# Tuning a nanobody against an HD domain-containing protein

The target is an HD domain-containing protein from Gammaproteobacteria. Its site spans several helices and loops, mixing charged, polar and hydrophobic side chains.

Target sequence: MNMIDKAREFAIERHGNQSYGQHPYWVHLDDVAKLAADFGERAVVISYLHDVVEDTPTTIKEIQENFSEFVADCVEIVTDEPGETRKLRKAKTYKKMASVHGELELALIVKAADRLANIKASLVNRSKKHMNMYQSEHDCFKKSAYRPGLCEALWSEMDKLIDKTKLQK

Starting nanobody (VHH): QVKLEESGGGLVQAGGSLRLSCAASGRTDDIDLSGWFRQTPGKERELVAAIGGSGGSGHYADSVKGRFTISRDNAKSTVYLQMNSLKPEDTAVYYCAAKIQYLDDRYWGPGTQVTVSS

The predicted pose of the binder on its target:
């Protein structure tokens, strides 16, 4: 079994009956993996694992043992920091992402893919409140995670969708 | 929005049981995942149990596996944590949380104290 299949099966098992709206959670995982596919096998692996620590009792140590230290480090980067409010959690997470350099920038690609997938799902399901939240966060998120030359197509599409919803308001 | 409110906490002797309830109100059909976290002073919140928005089997931290059971009653929009064979180490503030569809965030209840005396 290759590492992509292993990561997908691991994540599906750990997420259990978690949903993504009217779909099983693996639909979201597949969506993120598809957006990350052009960036290599490890980007797809991290895409499948990106929420297992945040949403399940799975630990970073388990990811390291089952996959690699590099994959575990990337999953830790994409996992939200703790805090009492969304604003506090995101501020800490953006600070963490802003310090990421080198090979670990693969985690930033996955984080961008994840946000783009959630924005697309929010638009399809006409969730104005979620879109308003993503709009309000966009500048800070981009400041922390965007790197010139890194996944420009993902950022271009995200910028376009964020700007489109501003005009429709 | 979703609003969460915990109940059922309190003082119990070691070996005893408690049942926590988390009543959800508002747009409860938006919930993709419900969970129970706990926090002791000076430590980060830890996820102890989680269950999908439709119910089904729960997932548990190793420290509570076999002793705690998470369940969901969708007709009442309520999630339960049955805590059996309680130990002093289970003493904590217990928080209910709900992850909302298409959003990379969750809503939290205010928490309920569980104290297990030896």
């Amino acid at each position: 079994m290759n590492m992509i299949d292993k990561a997908r099966e691991f994540a599906i098992e750990r997420h259990g009956n978690q949903s993504y709206g009217q779909h099983p959670y693996w639909v979201h995982l597949d969506d993120v993996a598809k957006l990350a596919a052009d960036f290599g096998e490890r980007a797809v692996v991290i895409s499948y694992l990106h929420d297992v620590v945040e949403d399940t009792p799975t630990t970073i140590k388990e990811i390291q043992e089952n996959f690699s230290e590099f994959v575990a480090d990337c999953v830790e980067i994409v996992t939200d920091e703790p805090g009492e409010t969304r604003k506090l959690r995101k501020a800490k997470t953006y600070k963490k992402m802003a310090s990421v350099h080198g090979e670990l920038e693969l985690a930033l690609i996955v984080k961008a893919a994840d946000r783009l997938a959630n924005i697309k799902a929010s638009l399809v399901n006409r969730s104005k409140k979620h879109m308003n939240m993503y709009q309000s966060e966009h500048d800070c998120f981009k400041k922390s995670a965007y790197r010139p030359g890194l996944c420009e197509a993902l950022w271009s599409e995200m910028d376009k969708l964020i700007d489109k919803t501003k005009l429709q308001k | 929005q979703v609003k969460l409110e915990e109940s059922g906490g309190g003082l119990v002797q070691a070996g005893g049981s408690l049942r926590l309830s988390c009543a959800a109100s508002g747009r409860t059909d938006d919930i993709d995942l419900s969970g129970w976290f706990r926090q002791t002073p000076g430590k980060e919140r830890e996820l102890v149990a989680a269950i999908g928005g439709s119910g089904g089997s729960g997932h548990y931290a190793d420290s509570v596996k076999g002793r705690f059971t998470i369940s969901r009653d969708n007709a009442k929009s309520t999630v339960y944590l049955q805590m059996n064979s309680l130990k002093p180490e289970d003493t904590a503030v217990y928080y209910c949380a709900a992850k909302i569809q298409y959003l990379d965030d969750r809503y939290w209840g205010p928490g309920t104290q569980v104290t297990v005396s030896s």

All structures and binding outcomes here are computer predictions, not measurements. Numbering is sequential along each chain, and residues belong to the nanobody unless marked as the target's. Each variant is made from and compared with the current lead, initially the starting design.

## 1. A50K, K99L, Y102N

What do A50K, K99L and Y102N do together? The variant is predicted to bind far more weakly. In the lead, K99 forms salt bridges with target D51 and D55, Y102 lies against target Y20, G21 and A121, and A50 grazes target D55. Losing both a charge and a ring may explain the drop, but the variant cannot be placed reliably.

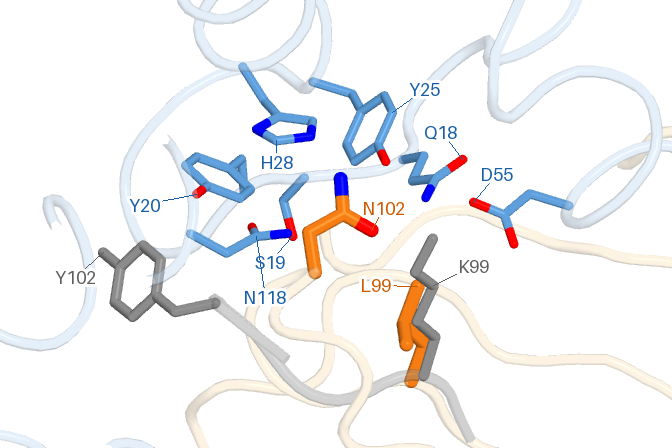
Y102N and K99L are overlaid on the earlier pose near target Y20 and D55, with old side chains gray, new ones orange and target residues blue. Only one of the repeated predictions is pictured each time, with dashes for its possible hydrogen bonds; the description keeps to bonds found in a majority of the models.

## 2. D32Q, H59Y, Y102H

How do D32Q, H59Y and Y102H fare? They are computed to be strongly unfavorable. The changes put at risk D32's hydrogen bonds to target S19 and G21, H59's contact with target R14, and Y102's broad packing. With no dependable pose, the new contacts are unknown.

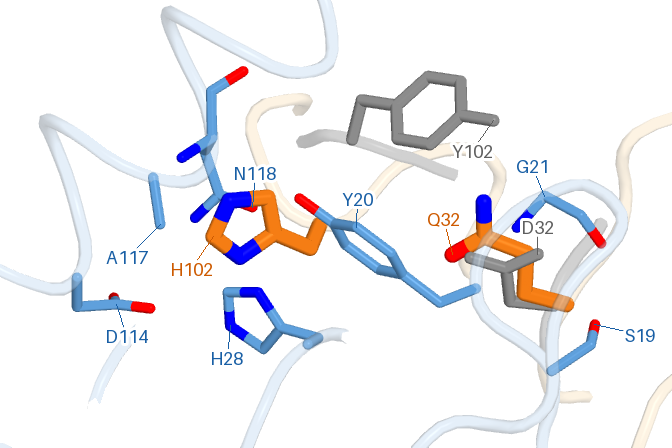
Y102H and D32Q are overlaid on the earlier pose near target S19, Y20 and G21.

## 3. Y102G, D104N, R106S

What follows from Y102G, D104N and R106S? Predicted binding weakens sharply. Glycine keeps a backbone hydrogen bond to target Y134 but none of the ring's packing. The neutral N104 and S106 give up salt bridges to target R86, K90, R115 and D55, probably compounding the loss.

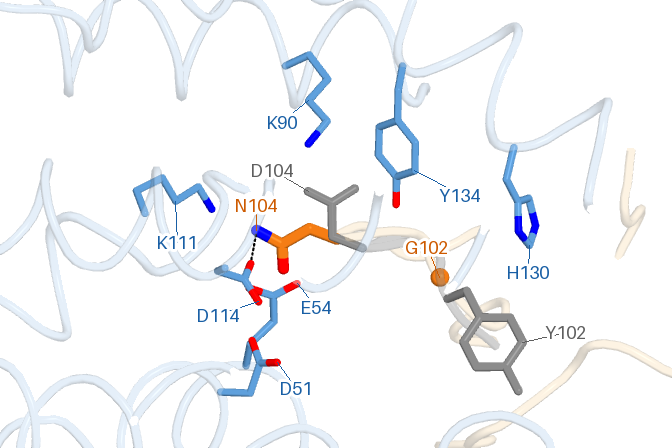
Y102G and D104N are shown with target K90, K111 and Y134.

## 4. L33G, K99R, R106G

Do L33G, K99R and R106G help or hurt? Much weaker binding is predicted, with no reliable pose. The glycines remove side chains that meet target Q18, E54 and D55. Arginine preserves the charge at 99, though its bulkier tip may fit differently.

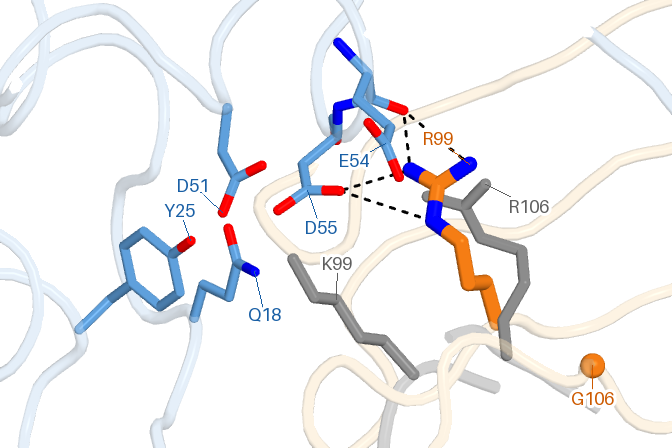
K99R and R106G appear with target D51, E54 and D55.

## 5. H59Q, Q101N

What happens with H59Q and Q101N? This variant is predicted to bind more tightly and becomes the current lead. Q59 still touches target R14 and adds a hydrogen bond to the target's E13 backbone, plausibly the source of the gain. The shorter N101 keeps its backbone bond to target H130 but leaves target G21.

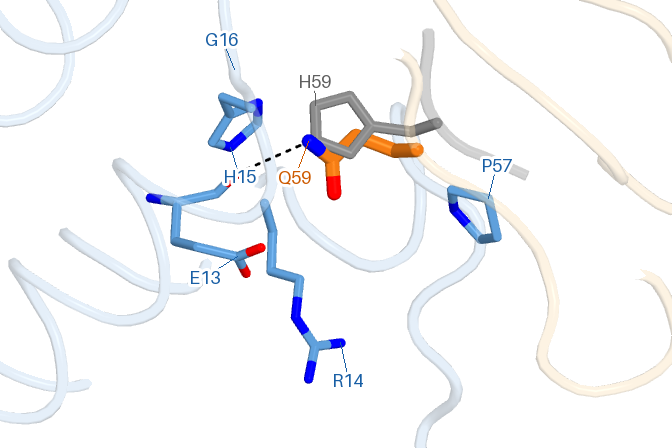
H59Q is shown with target E13, R14 and P57.

## 6. S54G, N101F, Y102A

How does the lead respond to S54G, N101F and Y102A? The set is computed to be favorable and is carried forward. F101 takes over the target patch of Y20, G21, A121 and N125 from Y102, while A102 touches target Y20 and makes backbone hydrogen bonds to target S122 and Y134. Apparently either position can supply the ring. G54 has no lasting contact.

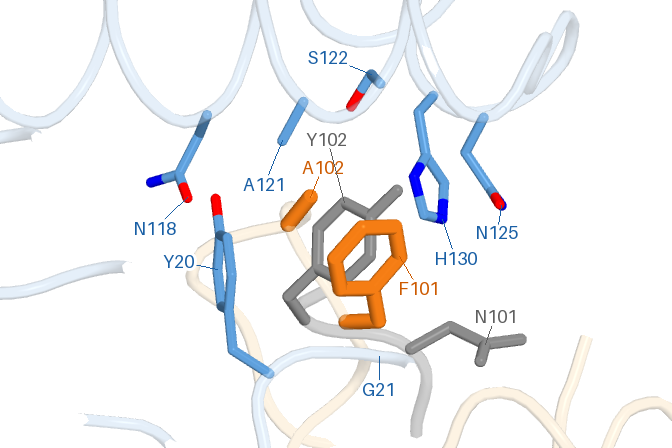
Y102A and N101F appear with target Y20, G21, A121 and N125.

## 7. L33A, G53N, L103V

What comes of L33A, G53N and L103V? Tighter binding is predicted, making this the current lead. V103 adds target Y134 to its contacts with target H130 and M133, perhaps because the compact branch fits better. A33 keeps target Q18 but leaves target D55, and N53 stays peripheral. Nearby, G54 gains a backbone-to-backbone hydrogen bond with target N17. No single change can be credited.

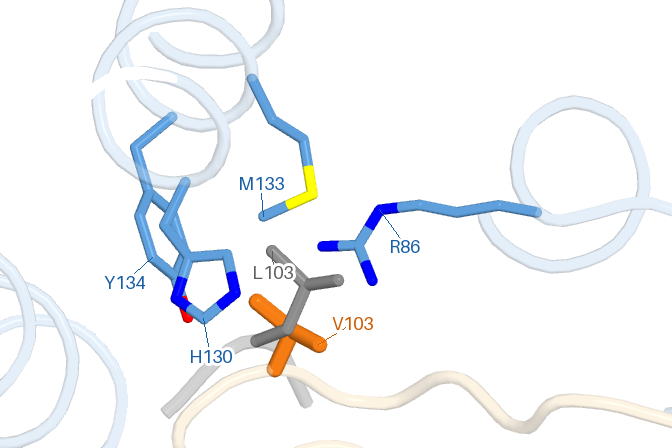
L103V is shown with target H130, M133 and Y134.

## 8. G52Y, G56T, D104N

Where do G52Y, G56T and D104N take the design? It is predicted to bind much more weakly. Y52 gains contacts with target N17, Q18 and D55, while T56 makes no steady ones. However, N104 loses salt bridges to target K90 and K111, and D32 loses a backbone bond to target S19, which probably outweighs the gains.

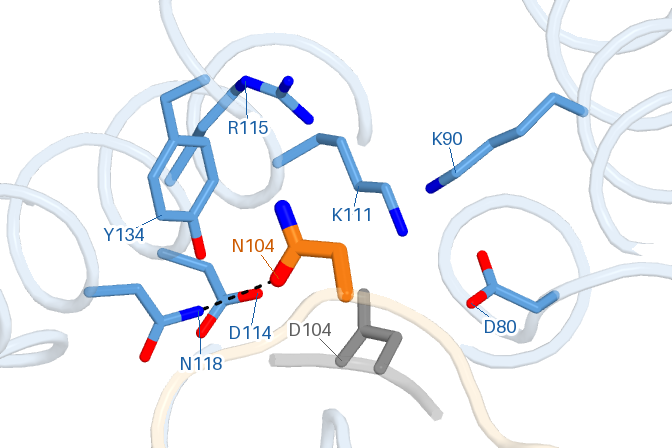
D104N appears with target K90, K111 and D114.

## 9. D32A, F101I, V103I

What is the effect of D32A, F101I and V103I? The combination is computed to be highly unfavorable. Of D32's hydrogen bonds, alanine retains only the backbone pairing with target S19. I101 no longer reaches target G21, A121 or N125, and I103 loses valine's packing, suggesting that shape matters as well as hydrophobicity.

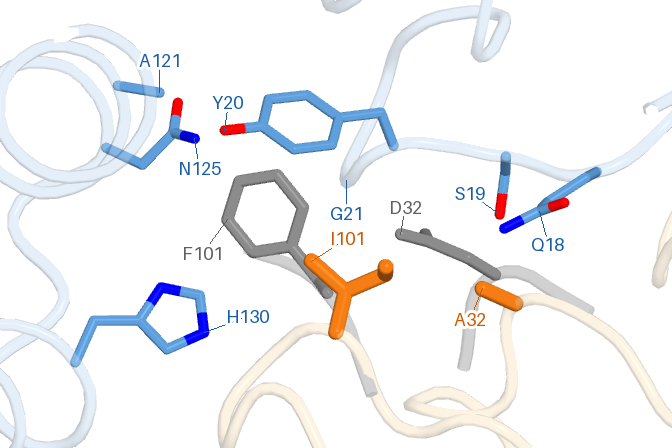
F101I and D32A are shown with target S19, Y20 and A121.

## 10. Q59H, A102F, V103L

How do Q59H, A102F and V103L compare with the lead? Predicted binding is far weaker. F102 spreads over target A121, S122 and N125 as F101 loses target A121, so the rings may compete. L103 loses target Y134, yet H59 adds a bond to the target's R14 backbone. The contacts do not fully explain so large a drop.

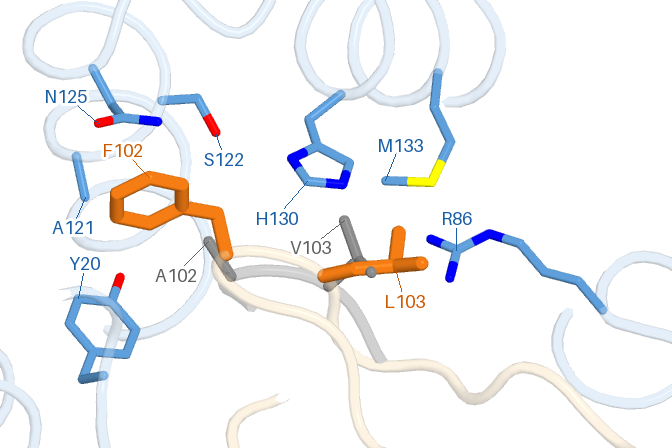
A102F and V103L appear with target A121, H130 and M133.

## 11. A50E, N53L, G55Y

Do A50E, N53L and G55Y suit the site? They are computed to be strongly unfavorable. Y55 loses glycine's backbone bond to target N17, although L53 gains one, and D32 loses a bond to target S19. E50 puts an acid near target D55 and may be repelled, but the cause is unclear.

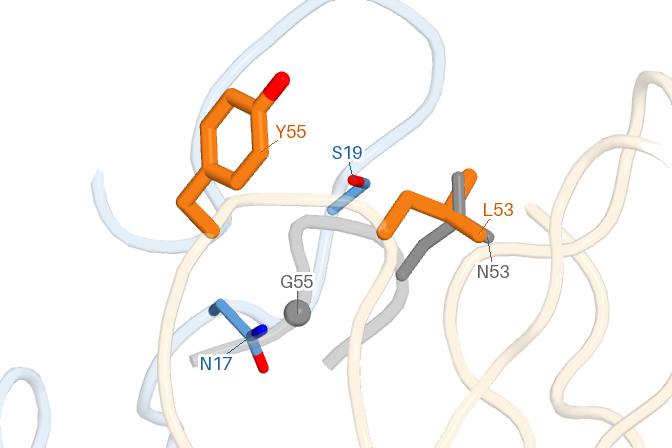
N53L and G55Y are shown with target N17 and S19.

## 12. G54D, G56E, F101W

What results from G54D, G56E and F101W? The variant is predicted to bind more weakly. W101 keeps phenylalanine's contacts and adds target H130, while E56 remains marginal. D54 hydrogen-bonds to target N17, but the backbone bonds from positions 54 and 55 disappear, perhaps because the turn needs glycine's flexibility.

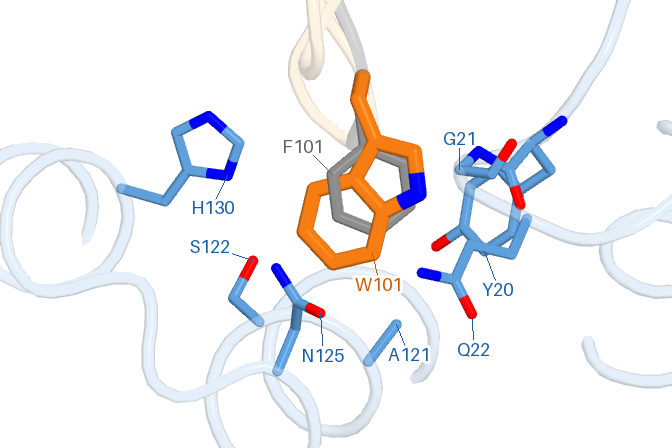
F101W appears with target Y20, N125 and H130.

## 13. F101W, D104I

What if F101W is paired with D104I? Much weaker binding is predicted. Tryptophan again covers the aromatic ring's patch, but isoleucine cannot form salt bridges with target K90 and K111. The milder result of variant 12 points toward D104I as the larger cost, without isolating it.

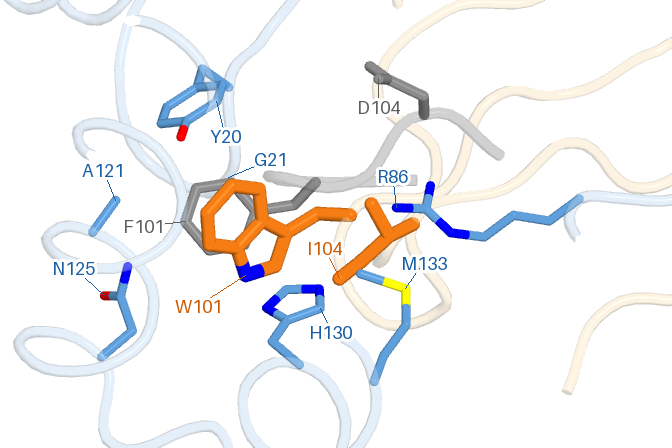
F101W and D104I are shown with target Y20, R86 and H130.

## 14. D32L, G55T, F101Y

How do D32L, G55T and F101Y turn out? This set is computed to be very unfavorable. Y101 matches phenylalanine's contacts, so the cost probably lies elsewhere. L32 touches target S19 and Y20 without aspartate's hydrogen bonds, T55 loses the bond to target N17, and Q59 releases target E13 and R14.

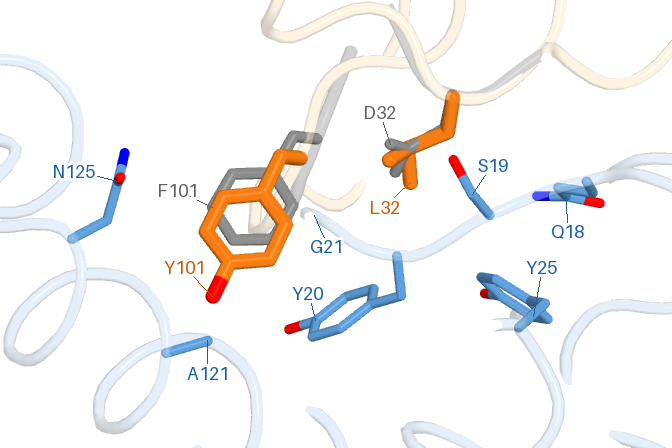
F101Y and D32L appear with target S19, Y20 and G21.

## 15. N53G, F101G, D104N

What do N53G, F101G and D104N bring? Predicted binding falls steeply. Position 53 hardly engages the target either way. More likely causes are G101 vacating the patch around target Y20, and N104 trading its salt bridges for a hydrogen bond to target E54.

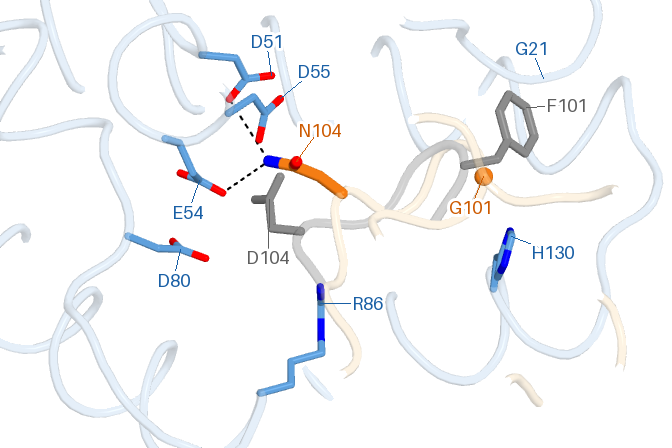
D104N and F101G are shown with target G21, E54 and H130.

## 16. Q59A, F101S, R106A

How does the design fare with Q59A, F101S and R106A? It is predicted to bind far more weakly. S101 finds hydrogen bonds to target Q18 and S19 but abandons target A121 and N125. A59 loses the bond to target E13, and A106 the salt bridge to target D55. The new polar contacts seem insufficient compensation.

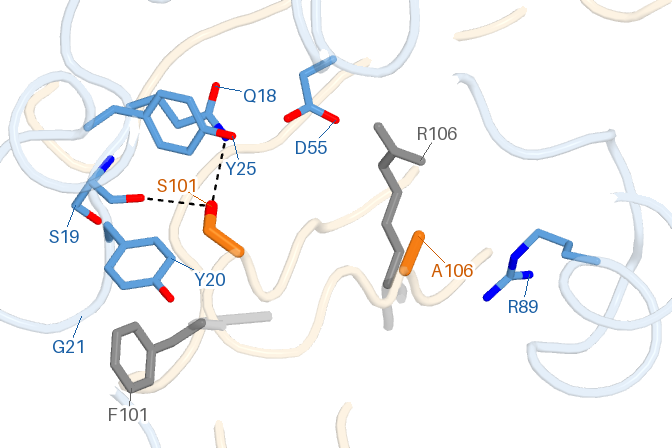
F101S and R106A appear with target S19, Y20 and D55.

## What this target wants from a binder

Variant 7 is the best overall, carrying L33A, G53N, S54G, H59Q, Q101F, Y102A and L103V. It is predicted to bind far more tightly than the start, with a confidently modelled interface.

Final sequence: QVKLEESGGGLVQAGGSLRLSCAASGRTDDIDASGWFRQTPGKERELVAAIGNGGGSGQYADSVKGRFTISRDNAKSTVYLQMNSLKPEDTAVYYCAAKIFAVDDRYWGPGTQVTVSS

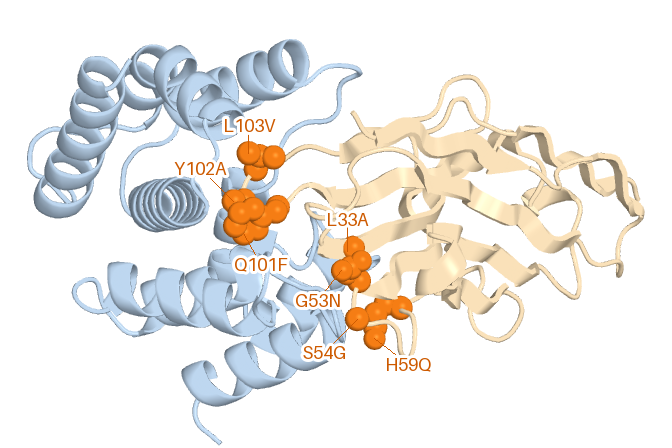
The final complex shows the target in pale blue and the nanobody in pale orange, with side chains that differ from the start as orange spheres.

Because the changes came in groups, preferences at single positions are inferences. In CDR3, the predictions favor one aromatic ring against target Y20, G21, A121 and N125. The best arrangement tried is F101, followed by a small A102 and a compact V103 against target H130, M133 and Y134.

They also favor complementary charges around this core: K99 and R106 for target D55, D105 for target R89, and D104 for target K90 and K111, despite the target acids nearby.

Elsewhere, the predictions favor hydrogen bonds from D32 to target S19 and G21, from the G54 and G55 backbones to target N17, and from Q59 to target E13. They disfavor neutralizing D104 or R106, replacing D32, enlarging the CDR2 glycines, and having rings at both 101 and 102 or at neither.